User: My target is an RpiR family transcriptional regulator from Bacillaceae, possibly just one domain of it: MSNVRSGALRMIAEMTDQLAPSEKKLAAYVIENPSQAIGMTASQLAEASGTSSAAVVRFSKSVGYKGFQQLKIKIAGELTKDYDEGFHDLHPGEEPEAVVAKMTNNSIQTLKETLQTLQVDQLEKAVEAIAGSGVVHFFGVGASHIIAQDAELKLSRINKRAHSFSDFHVAAMHVANVQPGDVVFGISFSGETFEVERIMQLAKKRGATTIGLTRFGVSRVGKVSDILLQTSTSKESTFRSGATSSRIAQLTVIDILFMLLANNQYDTVIKHLEETRSAINFIRKQ

The starting design is this minibinder: MSIEEMIEEVVRRVREVISSGKFSDEGAIDLLRNYLQLLVQVIEDGDEENVREILEILLRFLQ

Computed backbone of the complex, before any changes:
């Protein structure tokens, strides 16, 4: 399915080359100054763009609207939507209600971006690797160890052998003895955590499958990952909101992975039961 | 909601924003000013459908 969004400003931009010369001036002004344009009368816009009020009416109709007021209302709706969907800066001294709203909105935006970035084929490969493994070793340092622990606990609920480590030397001792068919799952939001990269390099050298969980982008951890699960790009850090949003995104990916693993177990059992029933029915008919 | 009820709610929310200072972003204040200018123009035209639509946009913006 196409993700192309239509709107008044996009339509104006796409139609500009087809517009009369005066209407091109209007299109350029409106695209560059949409907030100002919605507050203007036709006469004011004409003056600002070096055109006429008649050209403003023709322009509005040329781009598909009944008149200038309808065009302005559609632009106004787009501006509100763009404002609601943007990240909002936290400022010192903000009231609790504003902090709640901004932190919640930023987390929602982070999850929406993660939905767009996370690739289903990589998730399916991760499910297959984990389901077929003898053991999964999760490794993350600092705050990423919290994510590793969460993943370990969730896998224990479906009887999948898993261990989580925060200490580099302990992780190295365990990974030094992994075998083909084992999984080493490295967790590093930045993808630049040296210890995680090194543990995954060791795992790869031992023939284990490596899975990385990082933010979007090229990274050291990503380069040593056979399977790479990526969250959203982080915003330039605001002090606390960036770290909070990254943990929420990582926990959400772990939850998705766990649900896919749980469903995989049920599908396998159901398939085996159907094959057994079919074999019994075949024998009995003979 | 009637148009009059929507206008009263918009007025209430604008007064709350002004008195509280919560809407301190210059971009948000500029948008609000231009939305209100559009509302006045649309009311003067007497098109009830347009009036309702811009009031819904304002209520969403002031949420």

How does it sit?

Expert: Its second and third helices lie on a mostly helical patch. All structures and binding outcomes here are computed, with no experiment behind them.

From helix 2, Leu31 rests on the target's Leu79, and Leu38 on its Ile38, Lys72 and Ile73. The binder's Asn34, Tyr35, Gln41 and Asp45 hydrogen-bond to the target's Ser35, Thr80, Lys72 and Gln69, respectively. From helix 3, Ile57 covers the target's Ile73, Ala76 and Gly77, while Glu53 and Arg60 form salt bridges with its Lys74 and Asp84. The binder's Ala28 and Phe61 meet the target's Tyr83.

User: Do you expect Gln37Glu with Phe61Leu to push the binder's affinity up or down?

Expert: Neither direction, the prediction suggests, so the starting design stays as the parent. Glu37 touches the target's Gly39 as the glutamine does. The pose shifts, however: Leu61 meets the target's Phe239 instead of Tyr83, and the binder's Tyr35 loses its hydrogen bond to the backbone of the target's Thr80. One hydrophobic contact may simply compensate for another.

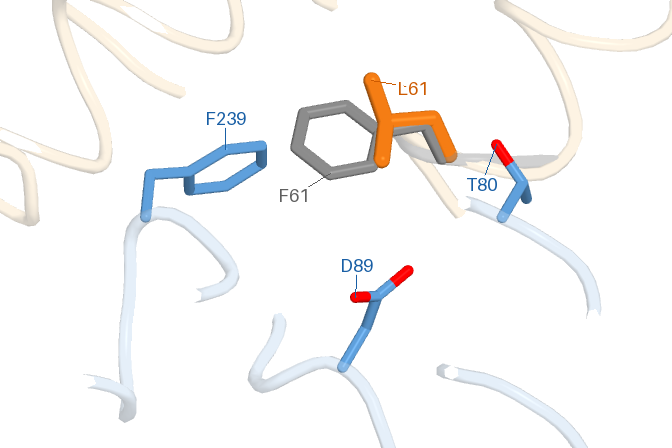
Phe61Leu near the target's Thr80, Asp89 and Phe239, with the old side chain gray, the new one orange and target residues blue. The close-ups each come from a single predicted structure, whose polar contacts are dashed; a bond that most other predictions lack is treated as absent in the text.

User: Predict the direction in which Phe23Trp with Glu53Leu shifts affinity.

Expert: Downward; predicted affinity drops, and no reliable pose emerges. Phe23 is a loop residue without a steady target contact. Glu53 lies against the target's Ile73 and pairs with Lys74. Leucine could suit the isoleucine but cannot form that salt bridge, a plausible cost, though the bulkier tryptophan may contribute too.

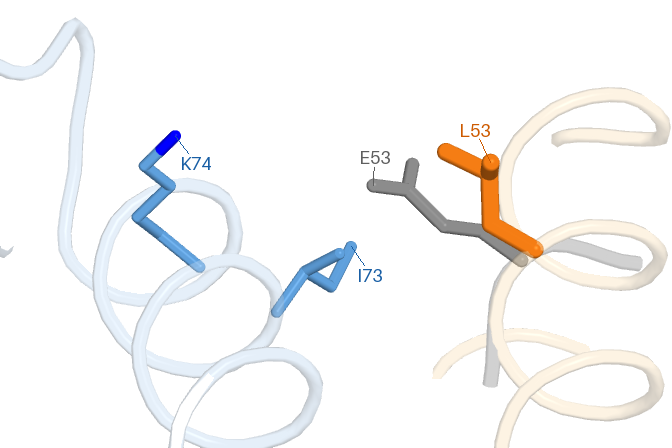
Glu53Leu beside the target's Ile73 and Lys74.

User: What is the binding consequence of Leu31Pro, Ile57Pro and Arg60Ser?

Expert: Decline, predicted to be steep, leaving the binder's placement uncertain. Prolines within helices 2 and 3 remove backbone hydrogen bonds and probably distort both, just where they meet the target's Leu79 and Ile73. Serine also lacks the charge and reach that pair Arg60 with the target's Asp84.

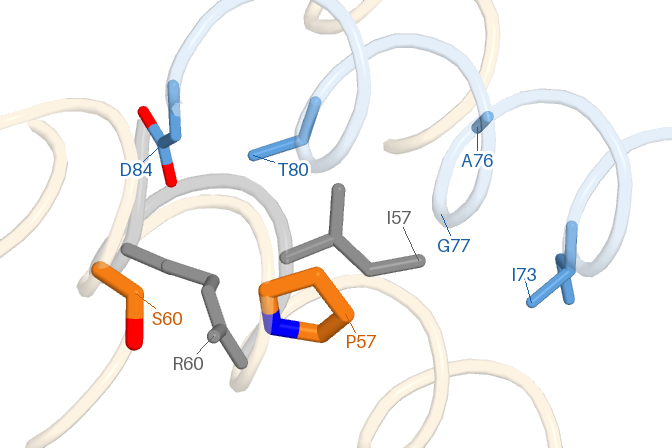
Ile57Pro and Arg60Ser with the target's Ile73, Ala76, Gly77, Thr80 and Asp84.

User: What's your opinion of Lys22Gln, Asn50Ile and Arg60Ile: affinity up or down?

Expert: Down, and far down in the prediction, with no dependable pose. Lys22 sits in a loop and has no consistent partner. Asn50 touches the target's Ile73, and Arg60 lies on its Thr80 and pairs with Asp84. The isoleucines replace polar groups with branched hydrocarbon and rule out that pairing, but the three effects can't be separated.

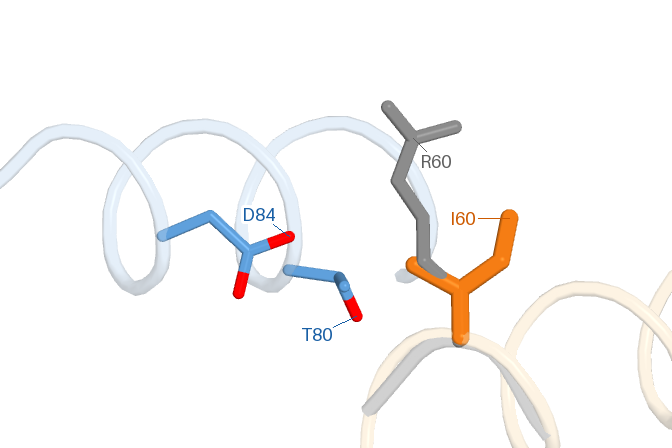
Arg60Ile near the target's Thr80 and Asp84.

User: Which way does affinity move with Glu53Arg and Phe61Gln?

Expert: Downward; computed affinity falls, and the pose is unresolved. Arginine brings a positive charge where Glu53 pairs with the target's Lys74, so attraction probably becomes repulsion. Glutamine also removes the aromatic ring resting on the target's Tyr83. Either could matter.

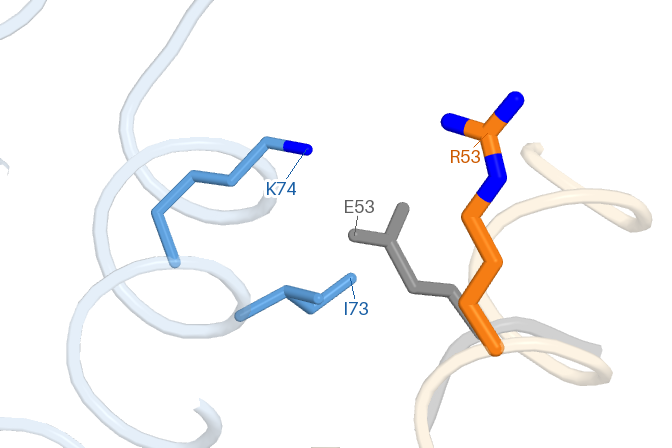
Glu53Arg beside the target's Ile73 and Lys74.

User: Give me a verdict on the effect of Leu31Val with Leu38Ile on binding.

Expert: Decline, as modelled, and no convincing pose. The binder's Leu31 reaches the target's Leu79, while Leu38 fits among its Ile38, Lys72 and Ile73. Both replacements stay hydrophobic, but they branch next to the backbone and favor helices less. Shape may therefore count as much as oiliness.

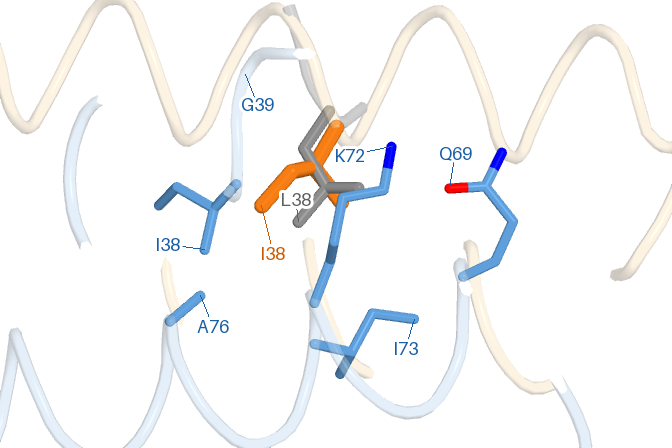
Leu38Ile among the target's Ile38, Gly39, Gln69, Lys72, Ile73 and Ala76.

User: Would Val42Ala with Glu53Leu send affinity up or down?

Expert: Down, sharply so in the prediction, without a trustworthy pose. The binder's Val42 only grazes the target's Gln69 and Ile73, and alanine would reach less far. Leu53 again cannot pair with the target's Lys74. This fares worse than the earlier Glu53Leu variant, so the accompanying swaps seem to matter as well.

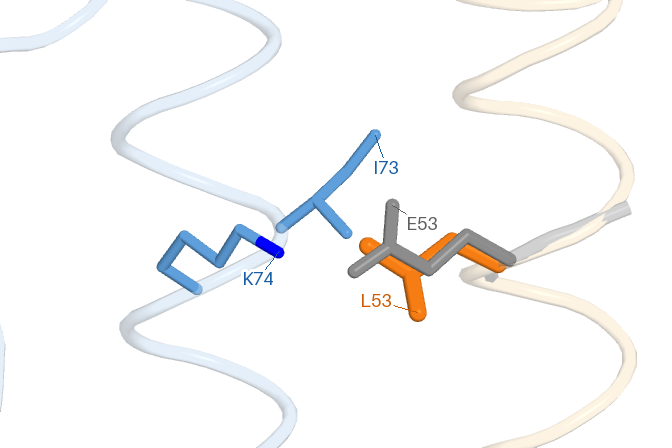
Glu53Leu next to the target's Ile73 and Lys74.

User: Predict the direction for Leu38His, Asp45Glu and Arg60Leu.

Expert: Downward; expected affinity drops a long way, and the binder has no clear placement. Histidine puts a polar ring where Leu38 meets the target's Ile38 and Ile73, probably a poor match. Leu60 cannot pair with the target's Asp84. Glu45 keeps the charge of the aspartate that bonds to the target's Gln69, making it the mildest change chemically.

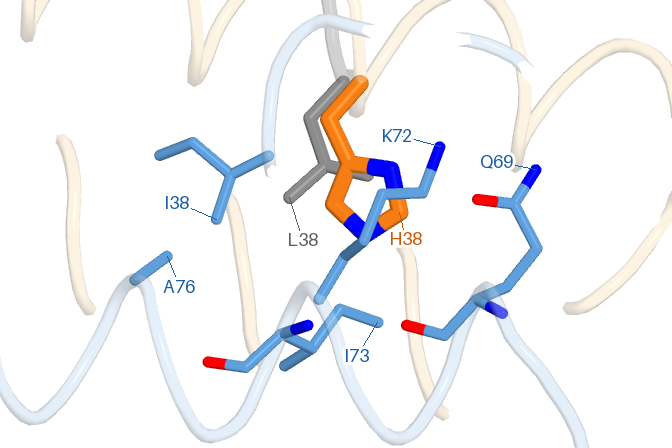
Leu38His among the target's Ile38, Gln69, Lys72, Ile73 and Ala76.

User: How would you sum up binding for Leu31Val with Glu53Ser?

Expert: Decline, a large predicted one, with the pose in doubt. Both side chains shrink. Valine may fall short of the target's Leu79, and serine offers neither the glutamate's charge for the target's Lys74 nor its length to lie along Ile73.

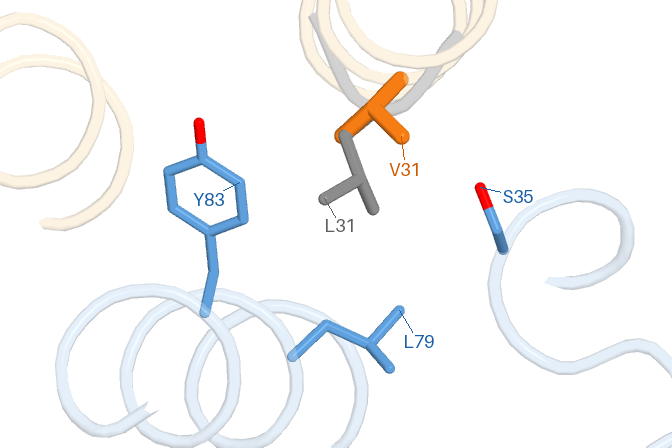
Leu31Val near the target's Ser35, Leu79 and Tyr83.

User: I'd like your view on Glu8Arg, Asp45Glu and Asn50Asp. Up or down?

Expert: Up, by prediction, and this variant becomes the parent. Position 8, in helix 1, has no steady target contact before or after. Glu45 only brushes the target's Gln69, losing the aspartate's hydrogen bond, while the binder's Val42 now settles against that glutamine. Asp50 touches the target's Ile73 as the asparagine does. Its negative charge might suit the target's nearby lysines, but the contacts don't clearly explain the gain.

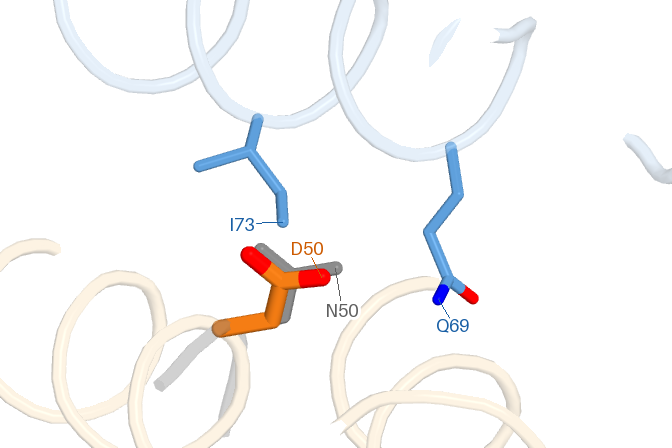
Asn50Asp with the target's Gln69 and Ile73.

User: From that parent, which way do Leu31Arg and Ile57Leu shift affinity?

Expert: Downward; modelled affinity falls heavily, and no firm pose is found. Leu31 here touches the target's Ser35 and Leu79, and arginine would push a charge into a partly hydrophobic spot. Ile57 lies against the target's Ala76 and Gly77, whose smallness lets a helix come close, so even leucine's different branching might fit poorly.

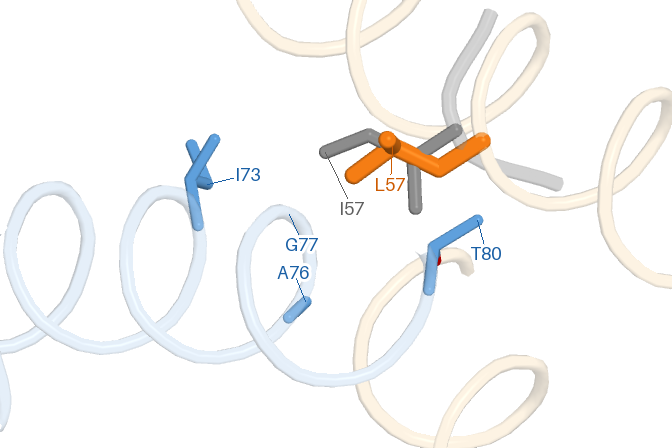
Ile57Leu facing the target's Ile73, Ala76, Gly77 and Thr80.

User: Describe the binding consequence of Leu31Val, Gln41Arg and Glu53Phe.

Expert: Decline, computed to be severe, with no reliable placement. The binder's Gln41 hydrogen-bonds to the target's Lys72 and Gly39 backbone. Arginine's side chain cannot accept a hydrogen bond from lysine and would probably repel it. Meanwhile, valine shortens the reach toward the target's Leu79, and phenylalanine forfeits the salt bridge to its Lys74.

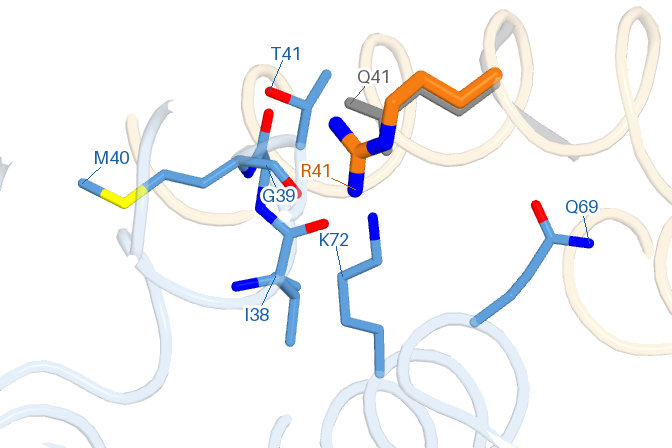
Gln41Arg near the target's Ile38, Gly39, Met40, Thr41, Lys72 and Gln69.

User: Do Tyr35Arg, Gly46Val and Phe61Trp push affinity up or down?

Expert: Down, by a wide predicted margin, and the pose is undetermined. The binder's Tyr35 lies on the target's Ile38 and Ala76 and hydrogen-bonds to Thr80 and the local backbone. Arginine may be hard to bury there. Valine could strain the loop at Gly46, which just skims the target's Gln69, and tryptophan might crowd its Tyr83.

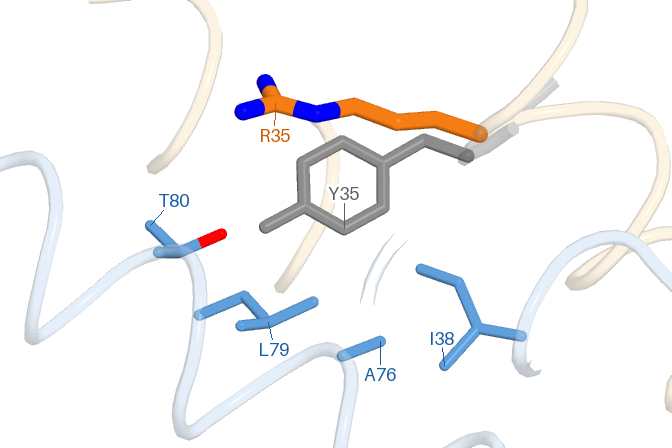
Tyr35Arg among the target's Ile38, Ala76, Leu79 and Thr80.

User: Predict how affinity shifts with Glu4Pro and Tyr35Met.

Expert: Upward; predicted affinity rises, making this the new parent. Met35 gives up the tyrosine's hydrogen bonds and its contact with the target's Ile38, and lies against Ala76 and Thr80. The binder's Ile57 and Phe61 also gain contact with that threonine, and Ala28 with the target's Tyr83. In exchange, Ile57 leaves the target's Ala76 and Arg60 leaves Thr80.

A flexible, uncharged side chain may let hydrophobic groups close around the threonine. Position 4 has no steady target contact either way, but proline is often tolerated at a helix's start and could share the credit.

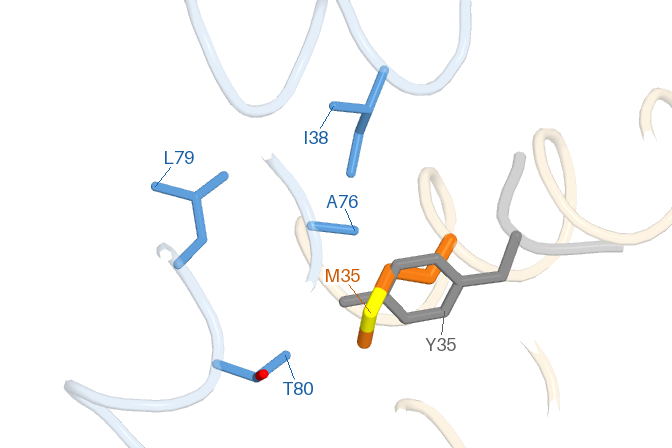
Tyr35Met among the target's Ile38, Ala76, Leu79 and Thr80.

User: What is your verdict on binding with Glu26Pro and Gln37Lys?

Expert: Improvement, as predicted, so both swaps join the parent. Gln37 by now scarcely reaches the target's Gly39, whereas Lys37 rests against it, perhaps helped by its long hydrocarbon stem. Position 26 makes no steady target contact in either form, but it opens helix 2, where proline may steady the backbone. Neither swap is tested alone.

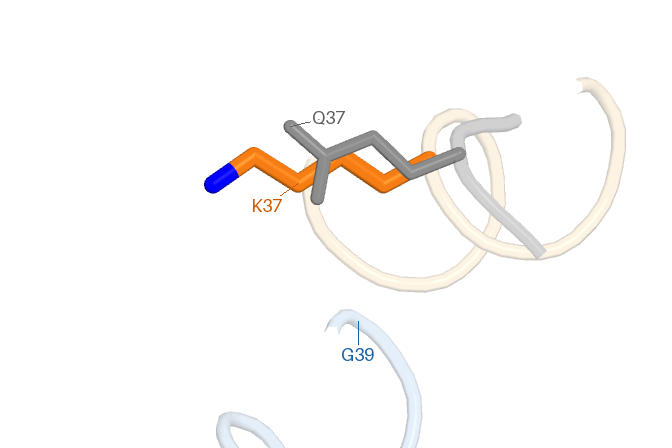
Gln37Lys beside the target's Gly39.

User: What do you think of Asp25Tyr with Leu38Ile: up or down?

Expert: Down, according to the model, so the parent stands. The loop residue Asp25 hardly touches the target's Tyr83, while Tyr25 lies against both it and Glu113. The binder's new Ile38 keeps the target's Lys72 and Ile73 but loses the target's Ile38. The pose shifts: the binder's Gln41 gains a hydrogen bond to the target's Gln69, but Asp30 and Asn34 lose theirs to the side chain of its Ser35. The new contacts apparently fail to offset loosening that edge.

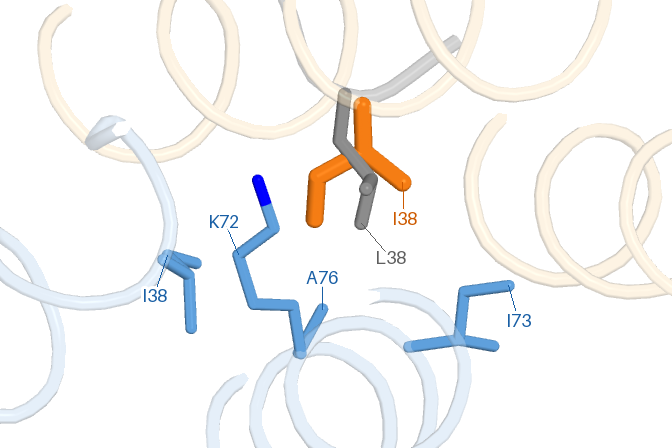
Leu38Ile with the target's Ile38, Lys72, Ile73 and Ala76.

User: In which direction do Ala28Gln and Gln63Asn move affinity?

Expert: Neither direction; predicted affinity is about unchanged, and the parent is kept. Gln28 touches the target's Tyr83 just as alanine does, suggesting room for a longer side chain but little reward. Position 63, the binder's tail, has no steady contact with either residue.

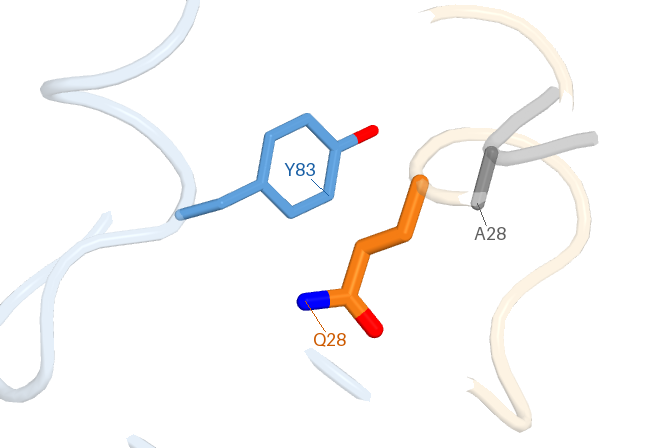
Ala28Gln beside the target's Tyr83.

User: Which design is best overall?

Expert: The parent carrying Glu4Pro, Glu8Arg, Glu26Pro, Tyr35Met, Gln37Lys, Asp45Glu and Asn50Asp. Its modelled interface is confident, and it is predicted to bind far better than the start: MSIPEMIREVVRRVREVISSGKFSDPGAIDLLRNMLKLLVQVIEEGDEEDVREILEILLRFLQ

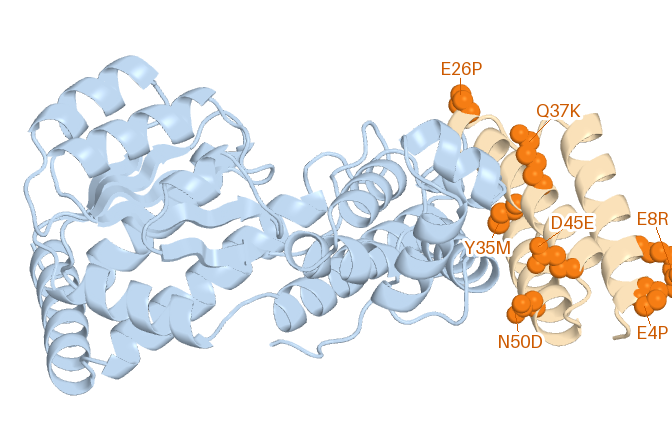
The final complex, with the target pale blue, the binder pale orange and side chains that differ from the start as orange spheres.

User: So what does this target want from a binder?

Expert: The predictions favor a well-fitted hydrophobic center, though swaps always come in groups, so each position's role is inferred. The binder's Leu31, Met35, Ile57 and Phe61 gather around the target's Thr80, extending to its Ile73, Ala76, Leu79 and Tyr83. Leu38 fits among the target's Ile38, Lys72 and Ile73.

Around that center, they favor matched polar groups: Asp30 and Asn34 for the target's Ser35, Gln41 for its Lys72 and Gly39 backbone, and Glu45 for Gln69, a hydrogen bond present in the final model. Glu53 supplies a negative charge for the target's Lys74, and every variant replacing it does worse. Lys37 rests on the target's Gly39, and Val42 and Asp50 on its Ile73. Variants replacing Arg60 also suffer, although its salt bridge is absent from the final interface.

The predictions tolerate proline near helix starts, and glutamine at binder position 28. They argue against proline within the contacting helices, positive charges facing the target's lysines, arginine in the hydrophobic center, and trading Leu31 or Leu38 for side chains that branch beside the backbone.